# Reading a nanobody's interface with a methyl-accepting chemotaxis protein

The starting design is a 119-residue nanobody modelled against a bacterial methyl-accepting chemotaxis protein.

Target sequence: MSQTSVGLTADQVVSALGLPAAAMVNQRVPKKLLLENGAPTAADRKLIQDHIEAVTWVAALKPANVGVPDYQDAQRTYLELAVLSVVLQDLGATDPQSTKVHRIGELLHRAIPYPVLLVLQDGDRLFMSLCHIRWAQKETDKTVLDGEHLFAMLAPDAFRSAFLAALALNQQPRADLFALYQGWMDTVSAWQAAAVSGRFALSESPAQATERRAALHRCRELDAQIASLRSAASKEKQVARQVAVNLEIKALLADRQRIAANV

Starting nanobody: EVQLVESGGGLVQPGGSLRLSCAASGRTLKKYDAGWFRQAPGQEREFVALINWFIDYADYSDSAKGRFTISRDNAKNTVYLQMNSLKPEDTGVYFCAAISTLSGGKRYWGQGTQVTVSS

Predicted starting complex, target first:
């Protein structure tokens, strides 16, 4: 084929999870339920109404069907994990930075009171989204998002086969459903890290995974700073000020390179 | 607080059918996973069927698949278990359960209804 290979599809990602038949649900989620449970503002309602074509509850992973115990601590109970597939519409060029897709993922994590692995597809663009949940501190009937909303666009690259192999359920920690879900998050983080480091590698420990995520976050902050400075430099007419901005960019690029080597 | 009351149990011959009902009061079942567990004498309580509150996805134990059907009527605040092709090994006390995934998996139980499958 003369152009880059076709990107990953939602079906390929779901297939790569290697889910047992007993866990499969494959039922549509009515859009009405999402609007009732996950649209706090008029803008959020419009996102769901205009840009979600279909949501499918692909699978429900429970101790009995995956052989992984449930999990409970002071802040949460994970009795099952959900895998959902989302088909989006009418976004593409109107959402080039994927800001609307990111918000849709967040809204779905808030609306659905289970830990969810989301696979979202908008034409040729494929995304994965995961976020832990916990109980709201003062409300017995509400969960809130807990920690990082892990959101990744799965662009075509050389790591496709290794990433898909690593997603498999039988490659995840099996101590409990929290560990399993975290294993998926760590696998997606390793994919994100590969875009920075040039190699796909799973973290060897929870501590290493935490350090990698911190380094990735720092790289993203530096990239945003550099982009802002480059925009400022392109508009600056005073030569001395332009030189100062470019020197600052150079320093940030050096920092970014150093941090990326440890990703 | 959710209070659950089961009904519909009884004595039935092998191959027969029963329909269990679980009426909830105090709070709506709308935001609870709801289902059925059973316990034979001397055995631990075992899962039979559960219906997801969000999309009404039904999940069954291996022994229930193909023979039992769980359903829910939110307007009546009631969960049903239609049991067909009953076998002697289905004998036990059937408990309705409401499980809140929003409140730390808090589980509410009914008092149970006896099902006996015997000739």
């Amino acid at each position: 084929m003369s152009q880059t290979s076709v990107g990953l599809t939602a079906d390929q990602v779901v297939s790569a999870l290697g889910l047992p038949a007993a866990a499969m649900v494959n039922q549509r989620v009515p859009k009405k339920l999402l609007l009732e449970n996950g649209a706090p503002t008029a803008a959020d309602r419009k996102l769901i109404q205009d840009h979600i074509e279909a949501v499918t509850w692909v699978a429900a992973l429970k101790p009995a069907n995956v052989g992984v115990p449930d999990y409970q601590d002071a802040q949460r109970t994970y009795l099952e994990l959900a895998v959902l597939s989302v088909v989006l519409q009418d976004l593409g060029a109107t959402d080039p930075q994927s800001t609307k897709v990111h918000r849709i993922g967040e809204l779905l994590h808030r609306a659905i009171p289970y830990p969810v692995l989301l696979v979202l597809q908008d034409g040729d663009r494929l995304f994965m989204s995961l976020c832990h949940i916990r109980w709201a501190q003062k409300e017995t009937d509400k969960t809130v998002l807990d920690g990082e909303h892990l959101f990744a666009m799965l662009a075509p690259d050389a790591f496709r086969s290794a990433f898909l192999a690593a997603l498999a359920l039988n490659q995840q920690p099996r101590a409990d459903l929290f560990a399993l879900y975290q294993g998926w998050m760590d696998t997606v983080s390793a994919w994100q890290a590969a875009a920075v480091s040039g190699r796909f590698a799973l973290s060897e420990s929870p501590a290493q995974a935490t350090e990698r995520r911190a380094a990735l976050h720092r790289c993203r902050e530096l990239d945003a700073q550099i982009a802002s400075l480059r925009s400022a430099a392109s508009k600056e007419k005073q030569v001395a000020r332009q030189v100062a901005v470019n020197l600052e960019i150079k320093a940030l690029l050096a920092d970014r390179q150093r941090i990326a080597a440890n990703v | 607080e959710v209070q659950l009351v089961e009904s519909g149990g009884g004595l039935v011959q092998p191959g027969g059918s029963l329909r269990l009902s679980c009426a909830a009061s105090g709070r709506t079942l709308k935001k609870y996973d709801a289902g059925w567990f059973r316990q034979a004498p001397g055995q631990e309580r075992e899962f039979v069927a559960l219906i997801n509150w969000f999309i009404d996805y039904a999940d069954y134990s291996d022994s229930a698949k193909g023979r039992f059907t769980i359903s829910r009527d939110n307007a009546k605040n009631t969960v049903y278990l239609q049991m067909n092709s009953l076998k002697p090994e289905d004998t036990g006390v059937y408990f309705c359960a409401a499980i809140s995934t929003l409140s730390g998996g808090k589980r509410y139980w009914g008092q149970g209804t006896q099902v006996t499958v015997s000739s």

Residues are numbered sequentially along each chain, not by an antibody scheme. Every structure and binding verdict here comes from computation rather than experiment.

In CDR2, the binder's F54 and I55 lie against a largely hydrophobic target patch that includes V29, L33, W57 and I112. Binder Y57 rests on target V25 and A60, and binder D59 forms a salt bridge with target K62. CDR3 sets L102 against target P113 and D141, while CDR1 pairs R27 with that same aspartate. Each trial makes replacements in the working design, the best so far, and is compared with it.

## Across the binding loops

Q: R27V/F54P/Y57R: keep or toss, going by predicted binding?

A: Toss; predicted binding worsens. Valine at binder position 27 gives up the salt bridge to target D141. Proline at 54 still meets target L33 and W57 but no longer reaches L34, N37, A111 or I112. Arginine at 57 pairs with target E80, yet also brings its positive charge close to target K62. Any of these replacements could contribute to the decline.

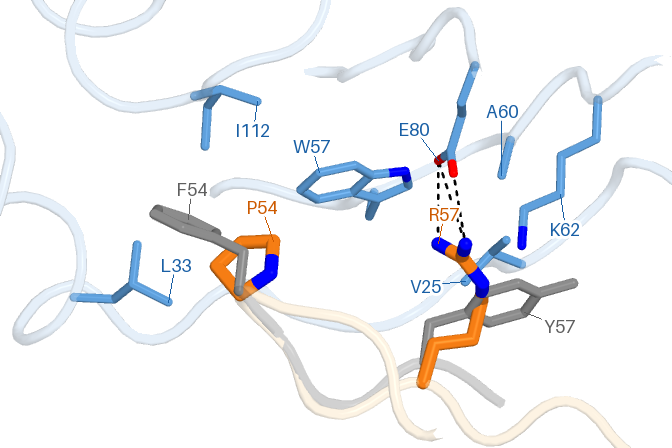
F54P and Y57R near target L33, W57, K62 and E80, with old side chains gray, new ones orange and target residues blue. Dashes in these pictures mark polar contacts in a single prediction; the discussion ignores those that don't recur across predictions.

Q: Is Y32F/D56G/S103R predicted to improve complementarity with the target?

A: Yes, modelled binding improves, and all three replacements enter the working design. Binder positions 32 and 56 make no lasting contact before or after. At 103, serine only grazes target W135 and D141, whereas arginine lies along W135 and T140 and hydrogen-bonds to the backbone of A136 and E139. Its length and hydrogen-bond donors plausibly suit this loop, though the trial cannot apportion credit.

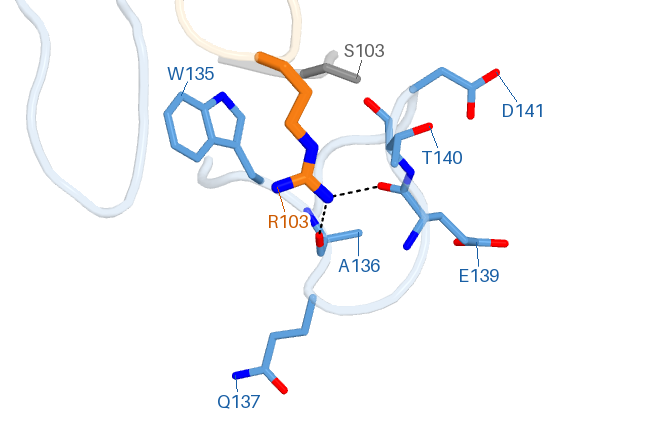
S103R beside target W135, A136, E139 and T140.

## CDR2 and its neighbours

Q: Should the Y57F variant bind less or more avidly than the working design?

A: Much less avidly, by prediction. In the working design, binder Y57 lies against target V25, A60 and K62 and hydrogen-bonds to E80. Phenylalanine stays against V25 and K62 but loses A60 and the hydrogen bond. Only a hydroxyl is removed, which suggests that this spot wants a polar tip on its aromatic ring.

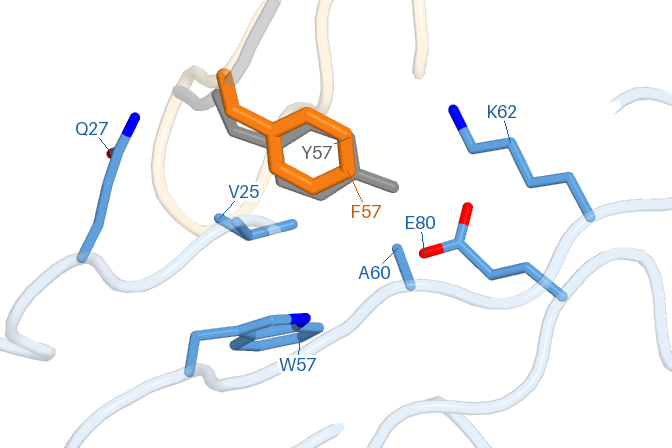
Y57F among target V25, A60, K62 and E80.

Q: N52I/T101I/L102Y: does the prediction say keep or toss?

A: Toss; computed binding weakens. Isoleucine at binder position 52 exchanges a hydrogen bond to target Y114 for nonpolar contact. Isoleucine at 101 leaves target L79 for P113 and Y114, adding a backbone hydrogen bond to W135. Tyrosine at 102 extends to target K142 and T143. The broader contact does not pay off, perhaps because the polar bond is lost or because binder F54 separates from target Y114.

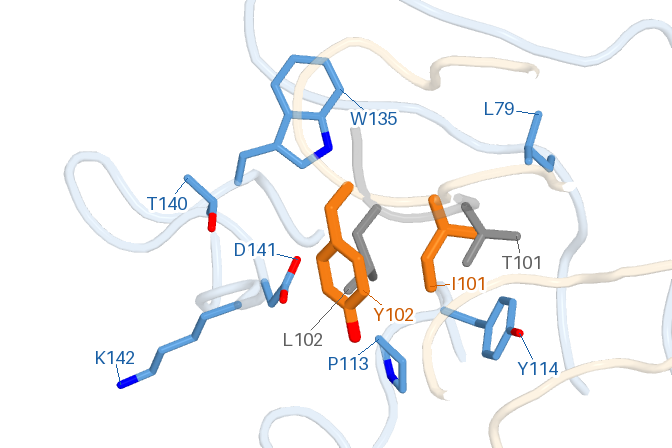
L102Y and T101I near target L79, P113, Y114, W135 and K142.

Q: Does K31N/L102T/R103L improve the modelled fit to the target?

A: No, predicted binding worsens. Binder position 31 only brushes target D141 with either side chain. Threonine at 102 loses target P113 and picks up K142. Leucine at 103 scarcely reaches target T140, giving up arginine's contact with W135 and its hydrogen bonds to the loop backbone. A looser CDR3 grip is the likely explanation.

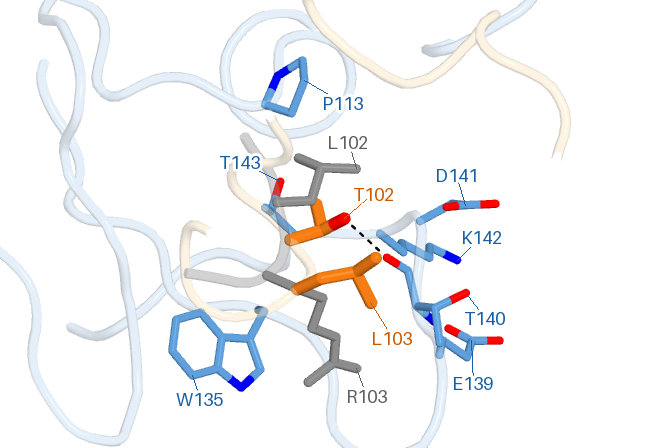
L102T and R103L beside target P113, W135, T140 and K142.

Q: Would you expect F54G to bind less or more avidly than the working design?

A: Far less avidly, in the model. The binder's phenylalanine nestles among target L33, W57, I112, P113 and Y114. With glycine there, no reliable bound arrangement emerges. Removing the ring presumably leaves this hydrophobic hollow empty and deprives the binder of an anchor.

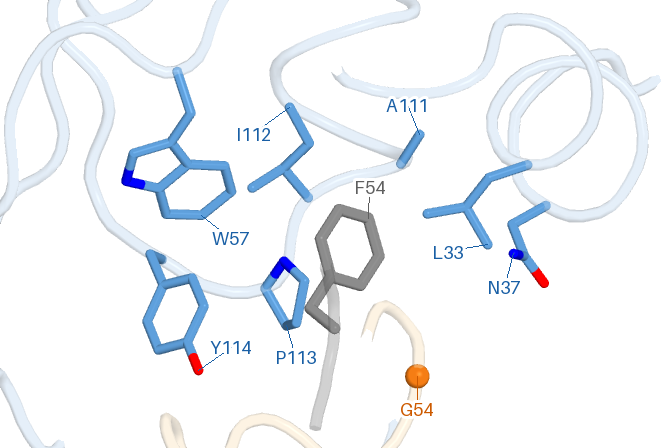
F54G amid target L33, W57, I112, P113 and Y114.

Q: I55V/Y57D/R103I: keep or toss, on computed binding?

A: Toss; predicted binding falls sharply. The complex is too uncertain for new contacts to be read. Valine shortens the binder side chain facing target V29 and W57. Aspartate replaces the ring at 57 and could put a negative charge near target E80, while isoleucine cannot donate arginine's hydrogen bonds at 103. Their separate costs are unknown.

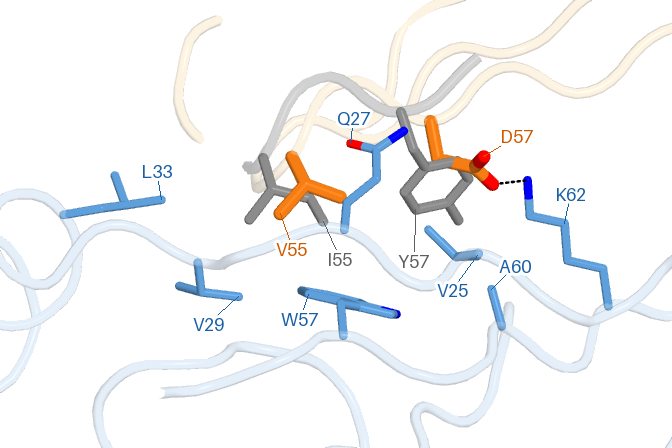
Y57D and I55V near target V25, V29, W57 and K62.

Q: Is F54L/I55A/Y57F expected to complement the target better?

A: No, modelled binding is much worse, and the binder has no dependable placement. Leucine and alanine offer less surface to the target patch around V29, L33 and W57. Phenylalanine at binder position 57 again lacks the hydroxyl that reaches target E80. That replacement is costly even alone, so the other two cannot be judged separately.

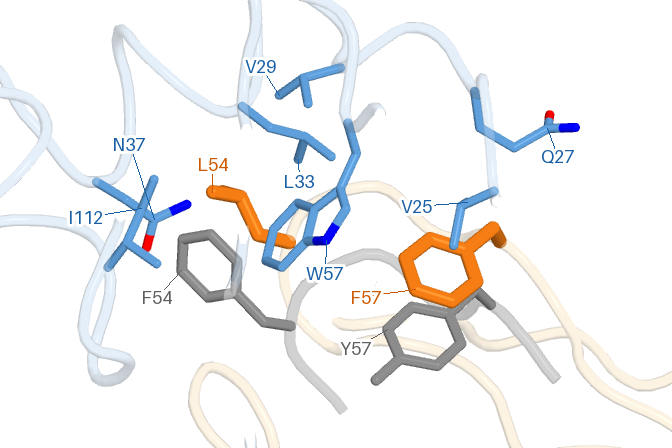
F54L and Y57F near target V25, L33, W57 and I112.

## The interface rim and CDR1

Q: Is the S100D variant predicted to bind less or more avidly than the working design?

A: More avidly, the prediction says, so D100 joins the working design. Neither serine nor aspartate at this CDR3 position holds a steady contact with the target, so direct contacts do not explain the gain. An effect on loop shape or overall charge is possible.

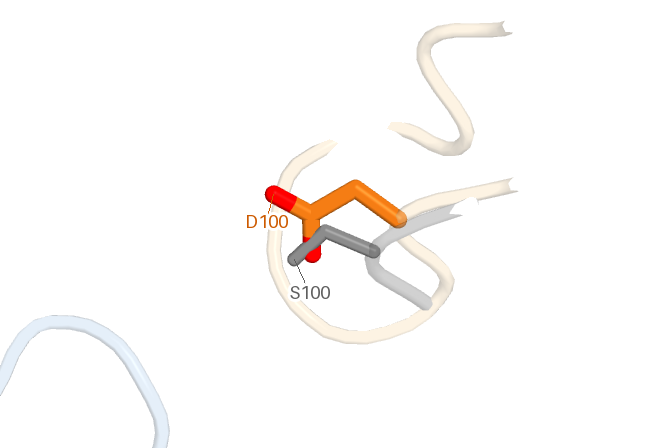
S100D, with no target residue close enough to be drawn.

Q: G56S: keep or toss, as far as modelled binding goes?

A: Toss; binding is predicted to weaken. Both residues merely skim target Q27. Next door, binder Y57 gains contact with target W57 but loses a hydrogen bond it now makes to K62, and binder R103 slips off target W135. Glycine may allow a CDR2 backbone shape that serine disfavors.

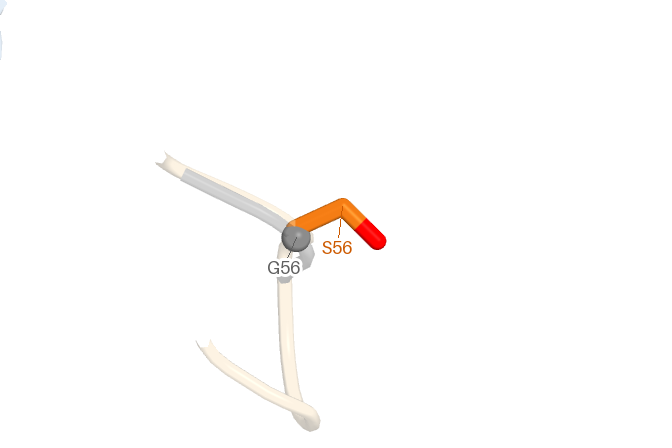
G56S, with no target residue near enough to appear.

Q: Does K31H improve complementarity in the computed interface?

A: No, predicted binding worsens greatly. In the current working design, binder K31 forms a salt bridge with target D141. Histidine touches D141 and P113, but that bridge is gone, as expected of a shorter, mostly neutral side chain. Binder W53 also loses target P113 and its hydrogen bond to Y114, and binder F54 loses Y114, so the disturbance appears to spread into CDR2.

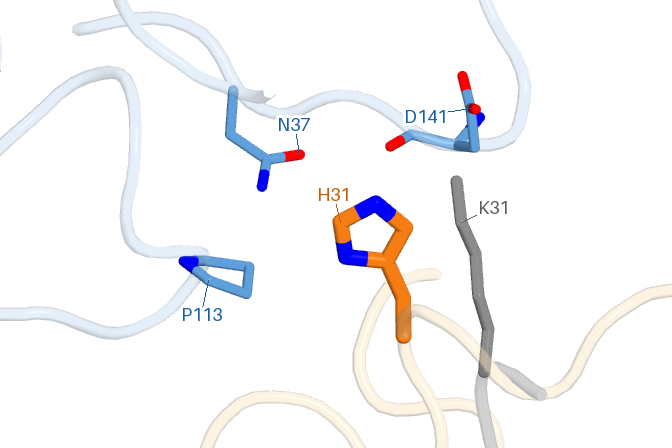
K31H beside target N37, P113 and D141.

Q: And should K31Y bind less or more avidly than the working design?

A: Less avidly, by computation. Tyrosine rests on target P113 and leaves D141 altogether. Binder W53 and F54 suffer the same losses as with histidine, although a new salt bridge between binder D33 and target K62 may soften the cost. Both results suggest that position 31 suits a flexible positive side chain better than a ring.

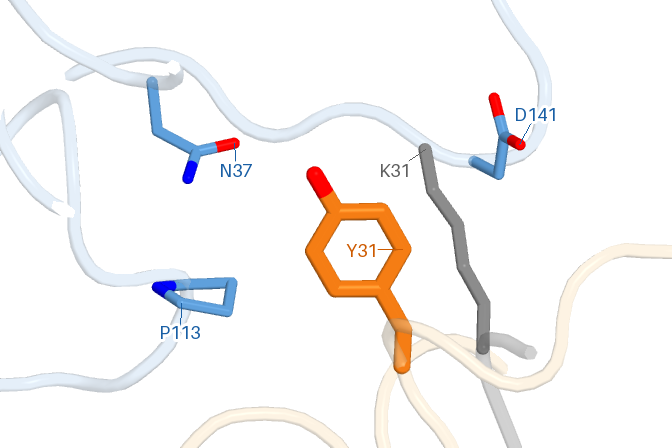
K31Y beside target N37, P113 and D141.

## CDR3 and the other loops

Q: N52T/I55L/L102S: keep or toss, judged on expected binding?

A: Toss; computed binding drops steeply, with no trustworthy model of the complex. Threonine may not reproduce binder N52's hydrogen bond to target Y114. Leucine changes the branching that faces target V29 and W57, and serine removes the nonpolar bulk that binder L102 sets against target P113. No single cause can be picked out.

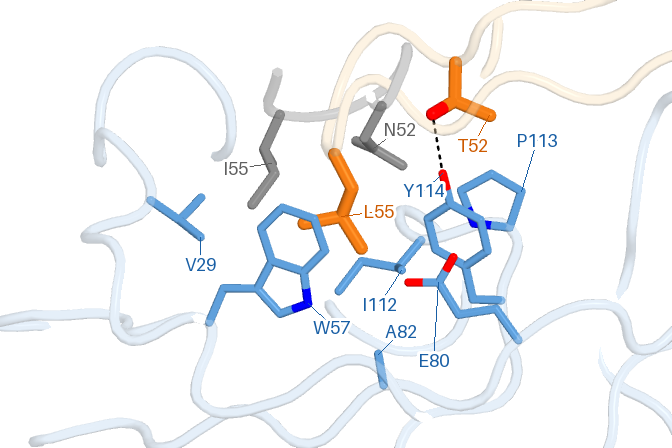
I55L and N52T near target V29, W57 and Y114.

Q: Is D100S/T101V/R103S predicted to make a better match with the target?

A: No, modelled binding is far worse. Binder position 100 stays out of contact but reverts to the less favored serine. Valine at 101 moves from target L79 to Y114. Serine at 103 keeps a hydrogen bond to the backbone of target T140, but loses those to A136 and E139, along with the contact with W135. Both reversions plausibly contribute.

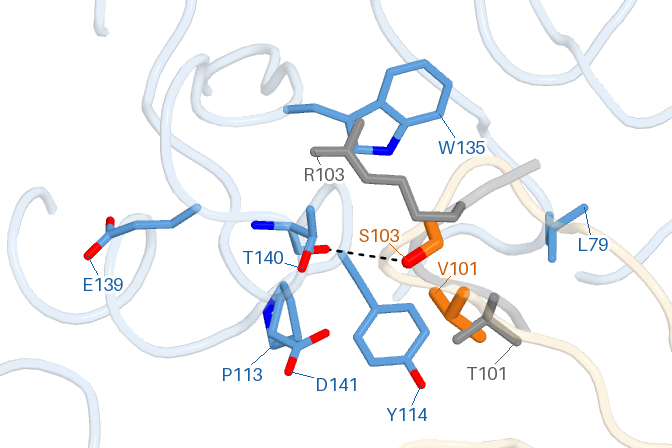
R103S and T101V near target L79, Y114, W135 and T140.

Q: Is R103L alone expected to bind less or more avidly than the working design?

A: Less avidly, in the prediction. The binder's leucine still lies against target T140, but loses W135 and the hydrogen bonds to the backbone of A136, E139 and T140. This replacement isolates position 103, and it suggests that nonpolar bulk cannot substitute for arginine's reach and polar head.

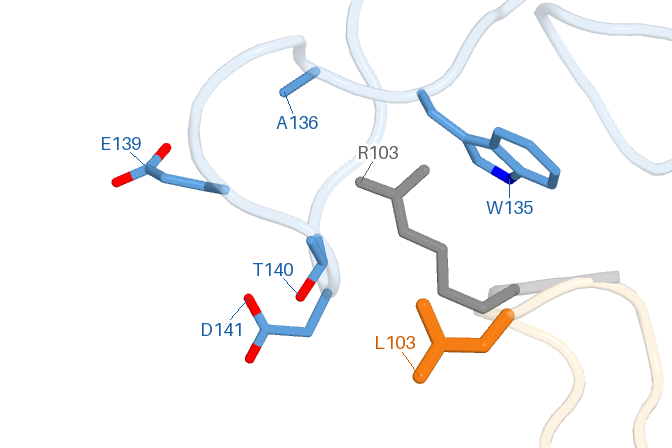
R103L beside target W135, A136, E139 and T140.

Q: D33N/L102Y/G105H: would the prediction have us keep or toss?

A: Toss; modelled binding is much weaker. Asparagine at binder position 33 relieves a like-charge encounter with target E80. Tyrosine at 102 adds target K142 and T143, and histidine at 105 reaches Q72. These look like gains, but binder F54 loses target Y114, while binder Y57 and R103 lose hydrogen bonds to target K62 and T140, respectively. The larger CDR3 residues may unsettle the existing fit.

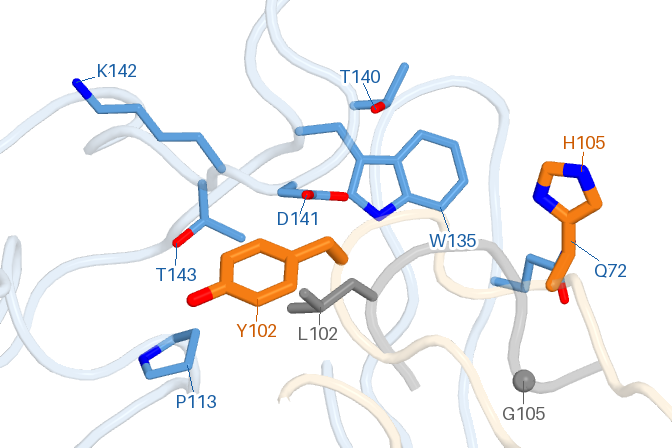
L102Y and G105H near target Q72, P113, K142 and T143.

Q: Does F54I/I55V/R103G improve predicted complementarity?

A: No, computed binding worsens greatly. Isoleucine at binder position 54 retains most of its target patch but misses P113, and valine at 55 keeps target V29 and W57 while adding Q27. Glycine at 103 abandons the hydrogen bonds to the target loop, and binder K31 loses its salt bridge to target D141. Arginine's removal probably contributes, though the CDR2 replacements may matter too.

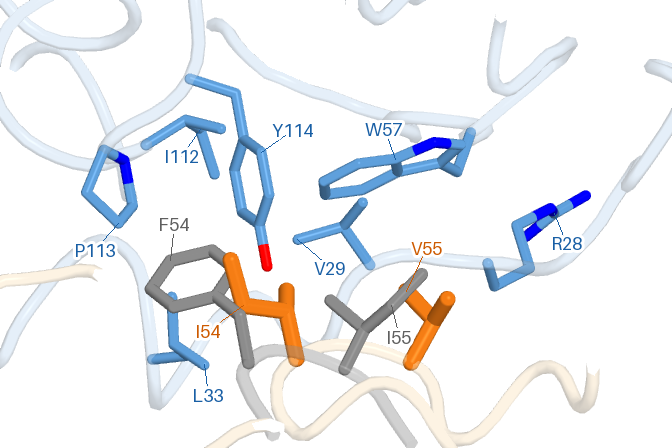
F54I and I55V among target V29, L33, W57, I112 and P113.

## The whole interface

The best design carries Y32F/D56G/S100D/S103R. It is predicted to bind far better than the starting nanobody, and its interface is modelled with confidence.

Final sequence: EVQLVESGGGLVQPGGSLRLSCAASGRTLKKFDAGWFRQAPGQEREFVALINWFIGYADYSDSAKGRFTISRDNAKNTVYLQMNSLKPEDTGVYFCAAIDTLRGGKRYWGQGTQVTVSS

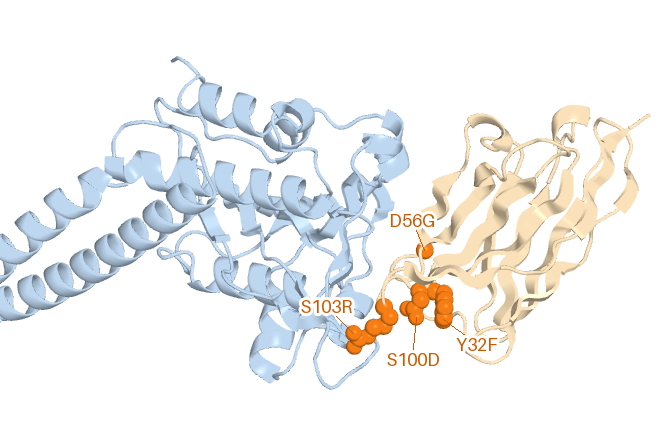
The final complex, with the target pale blue, the binder pale orange and side chains that differ from the start shown as orange spheres.

The predictions favor a large hydrophobic ring at binder position 54, seated among target L33, W57 and I112 to Y114. At 57 they favor tyrosine, whose ring and hydroxyl together engage target V25, A60, K62 and E80. Position 103 does best with arginine, reaching the backbone of the target loop from A136 to T140, and position 31 with lysine, paired with target D141.

Away from these anchors, the models prefer glycine at binder position 56 and aspartate at 100, for reasons that seem indirect. Binder N52, I55, T101 and L102 also support the interface, but are only replaced in combinations, so their requirements are less certain.

The predictions argue against emptying position 54, removing the hydroxyl at 57, shortening 103 or putting a ring at 31. They also caution against adding CDR3 bulk simply to touch more of the target, since those variants lose established contacts elsewhere.